Minibinder swaps against a Pseudomonas HK97 gp10 family phage protein

Target sequence: MAGWSLSPVLFADQIEEDLVEMQRSIVIELVDEITIRAPIDSGNYMANNIVSIGAEDYSVNTRLDILGTETRSAARSALTDLKPFSTVFVQNNSVYGEIIEFGGYPSGPSVKITPDGFSRMAPKGVYGISFIAVTEKLI

Starting binder, 70 residues: RRFSSDDDSVIFTAAIAIDLRDGGLRFRYYAARYDRRRRSVRPLEDLDSGEVAELFPRELAERLAARAAA

Predicted complex (target, then binder):
């Protein structure tokens, strides 16, 4: 490919596709980190990990997703129309989200609760630790 | 501390936003209480937050710089 005969418009389209694919890949990796760490009881906390583009989505749903399969599929579907230079949100508005994230379950002998008041399935929360995990991987 | 009987509009959110901006990606983590009835996007109470900006991979950054110079 000698020289550069392609128009700037063609190069711009390639760069934008690359940006979209990069952002999509990173969002999917974040969703994986979140779903691996999500505490599983009924599967409702899992099902409330929602991906949106352009604005936060403060909805709460009653779906149950024990395996996280539907949650991951919904995330990929939400990213189908991802455009370059977008903001993507991954969020959970579950009523249990605060106690899952920061602890505060009653202390005492428990097979399900850590001594410092966290779910044993999410002993360091979900979103804060997933944020650290993904960002540390990116340098 | 207790909210009023209208407090069902107050929700907890944990969120991570992934933005594109000049030169790279920006990650914003926040955990906050939010009032869906208000027109403001500001939270009622911030509980935790973090931010990291990552540069584009070198190859992509070079292509974007070349595009911007055109």
């Amino acid at each position: 490919m000698a020289g550069w005969s392609l128009s700037p418009v063609l190069f711009a389209d390639q760069i934008e596709e690359d940006l979209v694919e990069m952002q999509r890949s990173i969002v999917i990796e974040l969703v994986d980190e979140i779903t691996i760490r999500a505490p599983i009881d009924s599967g409702n906390y899992m099902a409330n990990n929602i991906v949106s583009i352009g604005a936060e989505d403060y909805s709460v749903n009653t779906r149950l997703d024990i395996l996280g399969t539907e949650t991951r599929s919904a995330a990929r579907s939400a990213l189908t129309d991802l455009k370059p230079f977008s903001t993507v949100f991954v969020q959970n508005n579950s009523v249990y989200g605060e106690i899952i994230e920061f602890g505060g379950y009653p202390s005492g002998p428990s097979v399900k609760i850590t001594p410092d008041g966290f779910s044993r399935m999410a002993p360091k929360g979900v979103y804060g630790i997933s944020f650290i995990a993904v960002t540390e991987k990116l340098i | 501390r207790r909210f009023s009987s209208d407090d069902d509009s107050v929700i907890f959110t944990a969120a991570i936003a992934i933005d594109l901006r000049d030169g790279g990606l920006r990650f914003r983590y926040y955990a906050a209480r939010y009032d869906r009835r208000r027109r403001s996007v500001r939270p009622l109470e911030d509980l935790d937050s973090g931010e990291v900006a990552e540069l584009f991979p070198r190859e992509l950054a070079e292509r974007l710089a070349a595009r911007a110079a055109a």

The site on this phage protein is a strand, Ser86 to Asn92, with neighbouring helices and loops. The binder's first strand pairs with it through backbone hydrogen bonds from Ala14, Ile16, Ile18 and Leu20. Binder side chains cover a hydrophobic surface that includes target Leu19, Met22, Ile26, Tyr127 and Phe131, and also reach target Tyr58 and Phe102.

Every structure and binding verdict here is a prediction from a modelled interface, not a measurement. A script picks the swaps, all in the binder. Each mutant is built on and compared with the reference, the best design so far.

1. Were the binder to take on L47N, P57Y, L60W and R63T, the predicted result would be a large loss of binding. In the reference, binder Leu47 rests on target Phe102 and binder Leu60 on target Met22; the other two positions have no steady contact. The mutant cannot be placed reliably. A polar Asn against an aromatic ring, or an oversized Trp in the helix, could be responsible.

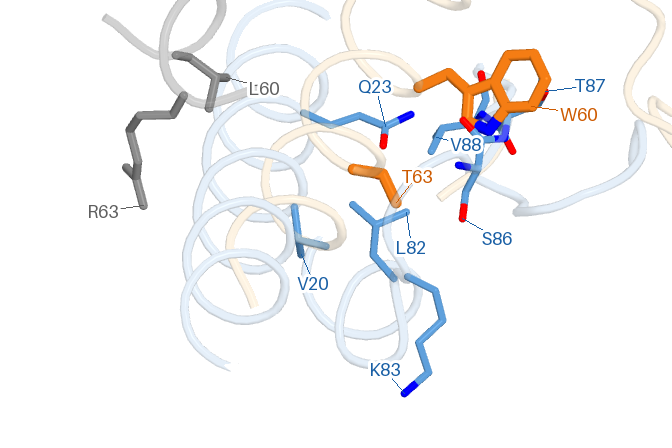
L60W and R63T laid onto the reference pose near target Val20, Gln23 and Ser86, with old side chains gray, new ones orange and target residues blue. Each close-up shows one of several predicted models, with close polar atoms joined by dashes; only those that persist from model to model count as bonds in the text.

2. Versus the reference, the D19H, L25M, Y29W mutant is predicted to bind far worse. Binder Asp19 normally hydrogen-bonds to target Thr87, Leu25 meets target Ile26, and Tyr29 lies across target Tyr127, Gly128 and Phe131. No dependable complex emerges, so the damage cannot be traced to any one of these contacts.

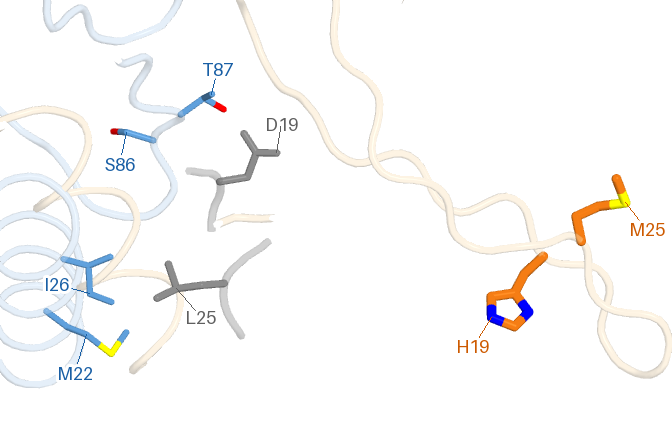
D19H and L25M overlaid on the reference pose, with target Met22, Ile26 and Thr87.

3. The modelled grip of the F12K, A14Q, I18Q, A70V mutant loosens sharply, leaving no trustworthy pose. In the reference, binder Phe12 covers target Gly97, Glu98 and Phe102, Ala14 touches target Tyr127, and Ile18 touches target Val27. Burying charged or amide groups there probably costs too much in lost hydration. Binder Ala70 has no steady contact to lose.

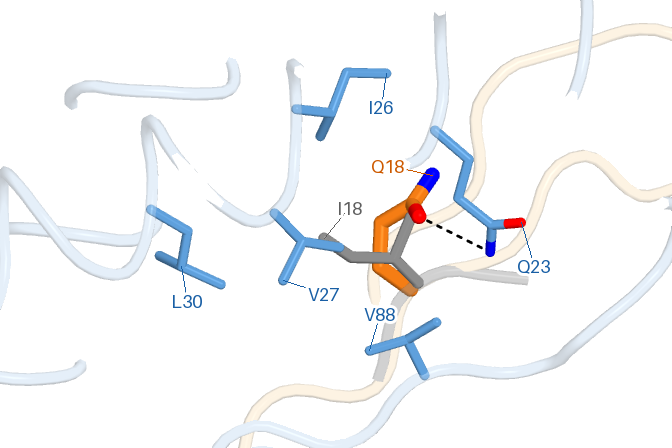
I18Q among target Gln23, Ile26, Val27, Leu30 and Val88.

4. Checked in silico, I11M with F12L and R28E looks like a downgrade. Binder Met11 keeps target Tyr58 and Asn93, and position 28 stays marginal. Binder Leu12 retains target Gly97 and Phe102, trades Glu98 for Glu101 and Tyr127, and gains a backbone bond to target Asn92. The pose shifts, perhaps because the flat Phe ring seats this end of the strand better.

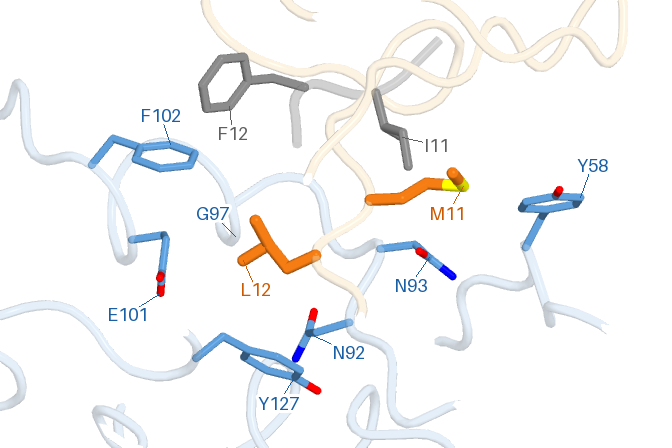
F12L and I11M near target Tyr58, Asn92 and Phe102, with the old binder laid onto the new pose.

5. With S9A, A14S, D22P and E54V, the expected result is an improvement in binding. Binder Pro22 now leans on target Phe85, where Asp made no steady contact, and binder Leu64 reaches the same ring. Ser14 keeps the contacts of Ala, while positions 9 and 54 touch little or nothing. A rigid, nonpolar proline beside an aromatic ring is a plausible cause, though it is not isolated. All four swaps carry forward.

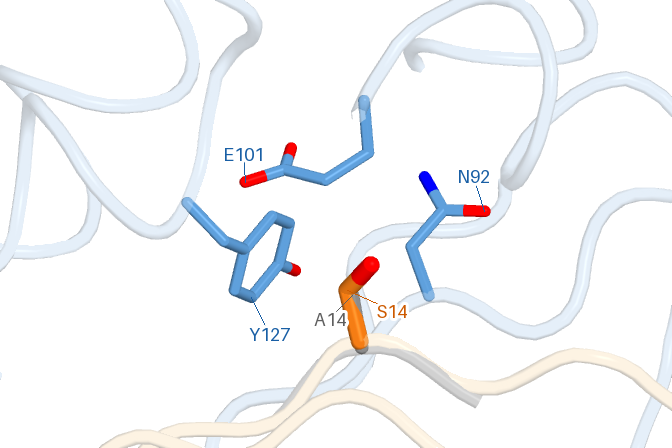
A14S beside target Asn92, Glu101 and Tyr127.

6. Against the reference, the D19T, R21E, S40D, R63I mutant is computed to bind better. Binder Thr19 hydrogen-bonds to target Thr87 as Asp did, and the other swaps at most graze the target. Binder Leu47 gains target Glu98, while binder Leu20 loses target Gln23. Threonine's preference for strands may help, but the contacts give no clear explanation. This becomes the reference.

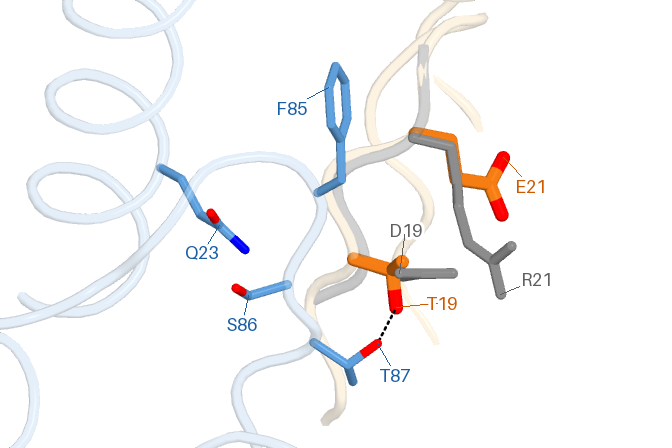
D19T and R21E with target Gln23, Phe85, Ser86 and Thr87.

7. The predicted grip of the D35Y, P43L, D46V mutant tightens. None of these positions steadily touches the target before or after, so contacts do not explain the gain. All lie in binder strands, which Asp and Pro generally suit poorly, and a steadier sheet is one possibility. The three swaps are kept.

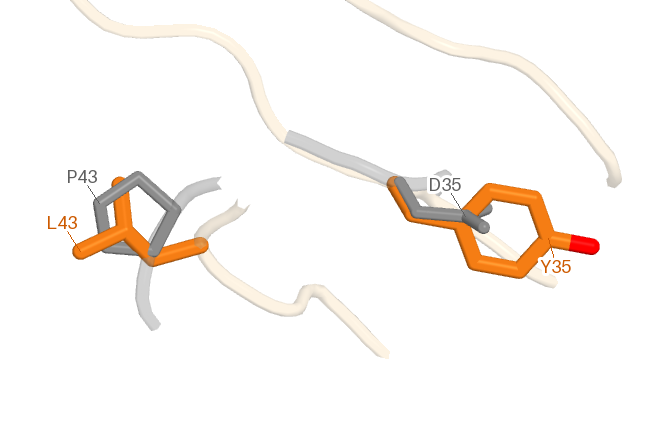
D35Y and P43L, with no target residue close enough to draw.

8. Run in silico, I18L with Y30F, Y34Q and L64V looks like a downgrade. Binder Leu18 keeps its backbone bonds and adds packing against target Gln23 and Ile26. Binder Phe30, lacking the hydroxyl, loses the hydrogen bond to target Glu56. Gln34 and Val64 hold their predecessors' partners with smaller side chains. Touching more of the target evidently need not mean fitting it better.

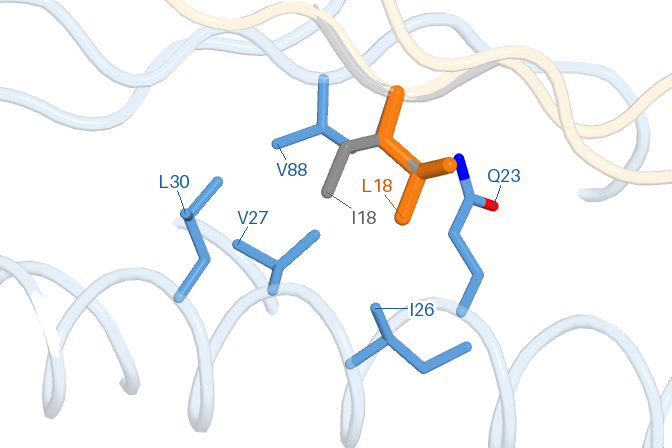
I18L among target Gln23, Ile26, Val27 and Val88.

9. Were the binder to adopt S14Y, P22I, Y30V and V54P, predicted binding would fall steeply. The model finds no convincing placement. Binder Ser14 sits against target Tyr127 while pairing with target Asn92, and a ring may not fit there. The mutant also gives up the proline on target Phe85 and the hydroxyl bonded to target Glu56, and puts a potentially disruptive proline into its third strand.

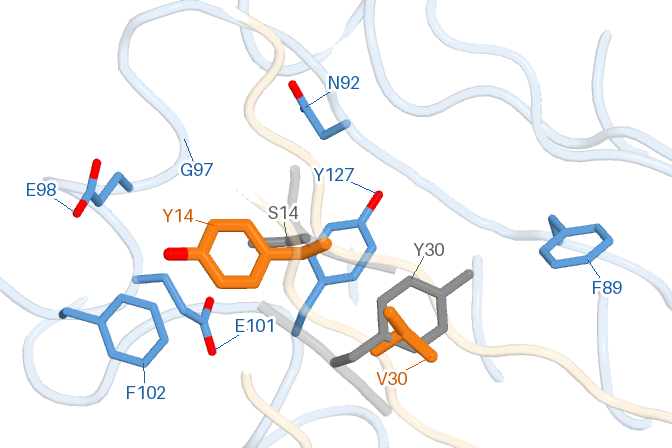
S14Y and Y30V with target Phe89, Asn92, Glu101 and Tyr127.

10. Versus the reference, the A15R, P22I, V54I, A65R mutant is predicted to bind far worse, and its pose is unresolved. Binder Ala15 normally touches target Gln91 and Pro22 touches target Phe85; the other two positions contribute little contact. A long, charged Arg on the pairing strand could interfere, as could a loop without its proline.

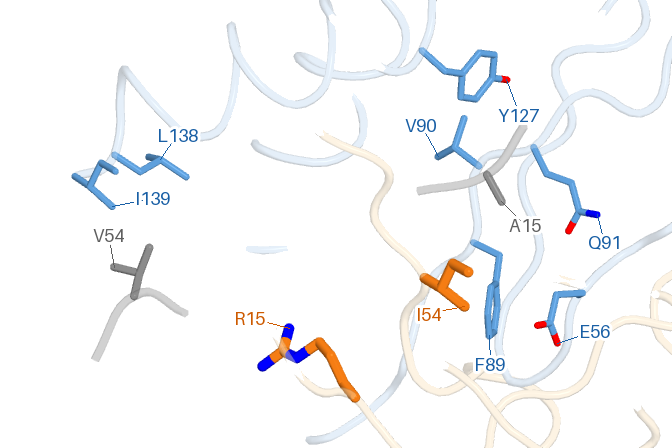
A15R and V54I overlaid on the reference pose, near target Glu56, Gln91 and Leu138.

11. The modelled grip of the A15M, Y30R, D40E, A65E mutant neither tightens nor loosens appreciably. Binder Met15 extends beyond target Gln91 to Glu56, Tyr58 and Phe89, so this position has room. Binder Arg30 loses the bond to target Glu56, binder Tyr29 gains one to target Glu101, and positions 40 and 65 stay out of contact. Gains and losses may cancel. The reference stands.

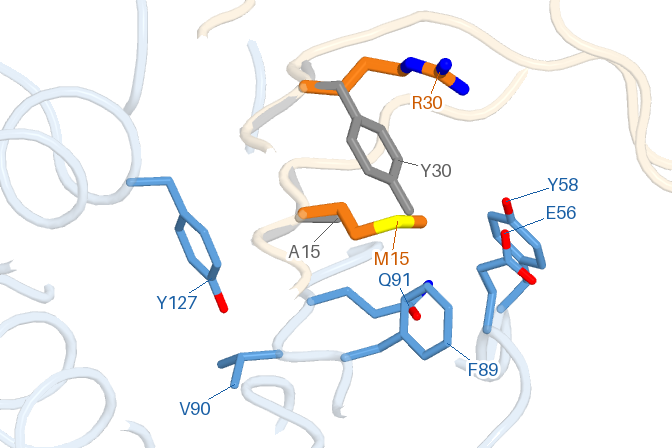
A15M and Y30R with target Glu56, Tyr58, Phe89 and Gln91.

12. Checked in silico, S14E with T19D and R39D looks like a wash. Binder Glu14 keeps the strand pairing and adds a hydrogen bond to target Tyr45, but sits near the like charge of target Glu101, which may offset it. A longer, flexible side chain can therefore fit here. Binder Asp19 still bonds to target Thr87, and position 39 remains free. Nothing carries forward.

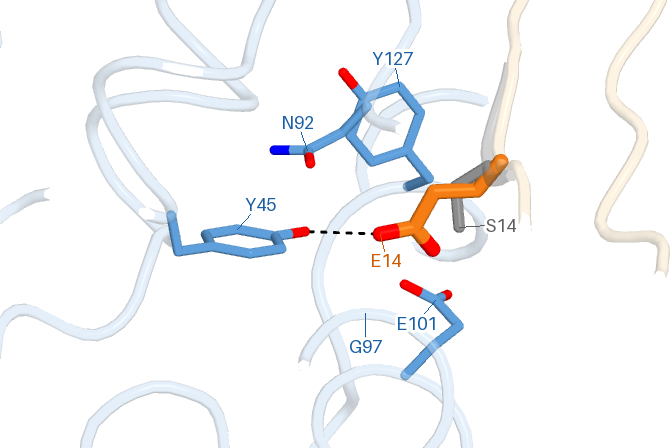
S14E beside target Tyr45, Asn92, Glu101 and Tyr127.

13. With L25S, Y29F, V41L and E51K, the expected result is a large loss of binding, without a reliable complex. In the reference, binder Leu25 covers target Met22, Tyr29 spans target Tyr127, Gly128 and Phe131, Val41 meets target Tyr58, and Glu51 is peripheral. Phe preserves the ring at 29, so the small, polar Ser25 is the likelier suspect, though the swaps are not separated.

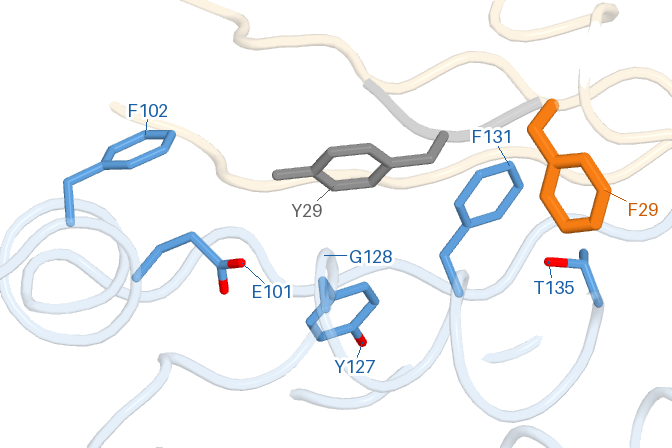
Y29F overlaid on the reference pose, near target Glu101, Tyr127 and Phe131.

14. Against the reference, the S14T, L25A, L47Y, E51Q mutant is computed to bind far worse. Binder Ala25 no longer reaches target Met22, and Tyr47 leaves target Glu98 and Phe102 for Phe131. Binder Thr14 stays paired, but Leu20 loses its backbone bond to target Ser86. New hydrogen bonds to target Gln91 and Glu101 do not compensate. Lost hydrophobic cover and a frayed strand end seem plausible causes.

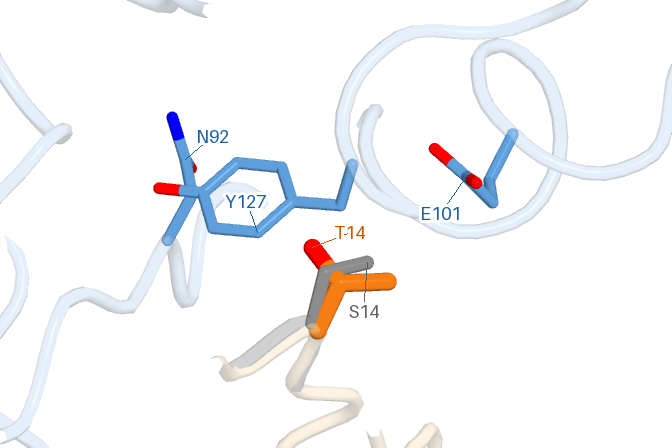
S14T beside target Asn92, Glu101 and Tyr127.

15. The predicted grip of the F27I, Y29T, R36K, A68I mutant stays about the same. Binder Ile27 gives up target Ile26 and Leu138, keeps Thr135 and gains Phe131, while binder Thr29 retains only target Phe131. Lys36 loses the bond to the backbone of target Tyr58, and Ile68 stays on target Phe85. The contacts do not explain why this costs so little; strand-friendly Ile and Thr may compensate. The reference is unchanged.

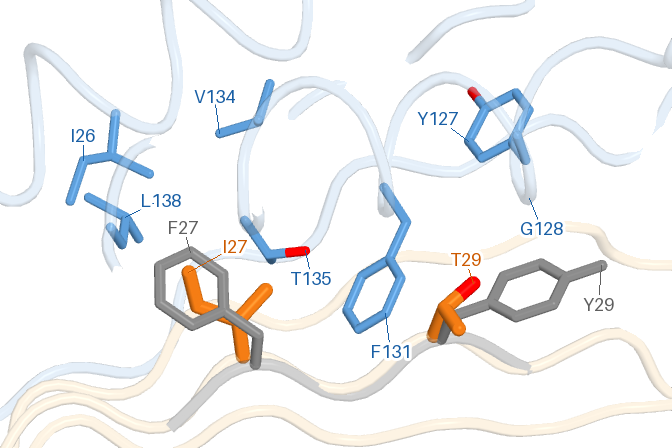
F27I and Y29T with target Ile26, Tyr127, Phe131 and Thr135.

16. Run in silico, S14F with A15E, P22I and D40S looks like a severe downgrade, with no settled placement. Binder position 14 again brings a ring to the spot beside target Tyr127, and Glu15 could be repelled by target Glu56, which Met15 reached in mutant 11. P22I, at the contact with target Phe85, is shared with mutants 9 and 10 and is equally suspect.

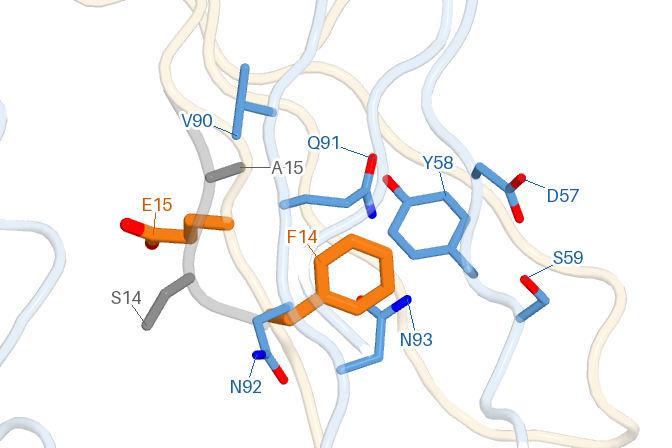
S14F and A15E overlaid on the reference pose, near target Tyr58, Gln91 and Asn92.

17. Were the binder to take on I16F, I18H, F27Q and Y30S, predicted binding would drop heavily. No credible pose remains. In the reference, binder Ile16 fits among target Leu30, Tyr127 and Phe131, Ile18 meets target Val27, and Phe27 covers target Ile26, Thr135 and Leu138. Added bulk and polarity probably spoil this hydrophobic core. Losing Tyr30 seems less decisive, given mutant 11.

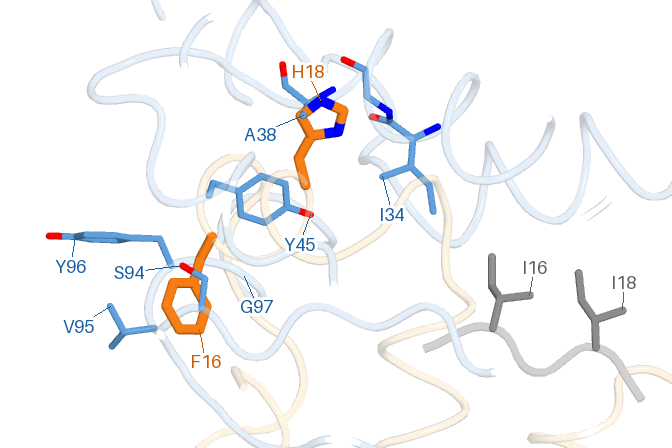
I16F and I18H overlaid on the reference pose, near target Ile34, Tyr45 and Tyr96.

The best design is mutant 7, which accumulates the swaps of mutants 5, 6 and 7 and is predicted to bind far better than the start.

Final sequence: RRFSSDDDAVIFTSAIAITLEPGGLRFRYYAARYYRRRRDVRLLEVLDSGEVAVLFPRELAEILAARAAA

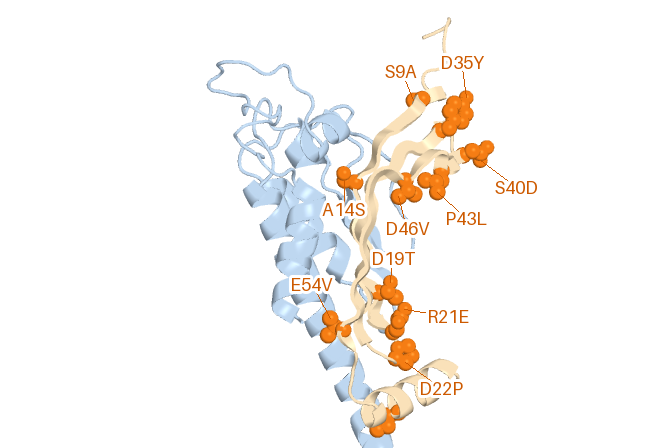
The final complex, with the target pale blue, the binder pale orange and side chains that differ from the start as orange spheres.

The predictions favor a binder that pairs edge to edge with the target strand, with binder positions 14, 16, 18 and 20 bonded to the backbone of target Asn92, Val90, Val88 and Ser86. Around that pairing they favor hydrophobic side chains: Ile16 and Ile18 in the core, Phe12 and Leu47 on target Phe102, Leu25 on target Met22, and Leu20, Pro22 and Leu64 around target Phe85. Polar contacts complete the interface, with binder Thr19 on target Thr87, Arg33 on target Glu98, and Arg67 on target Asp13 and Glu16. Strand-friendly residues away from the interface also appear to help.

Binder position 14 accommodates Ala, Ser or Glu, and position 15 Ala or Met. Positions 27, 29 and 30 can each do without a ring in some combinations. The predictions argue against aromatics at 14, charges at 15, polar residues at 12, 18 or 27, Ile in place of Pro22, and replacing Leu25 or Leu47. Every mutant carries several swaps, so each of these preferences remains an inference.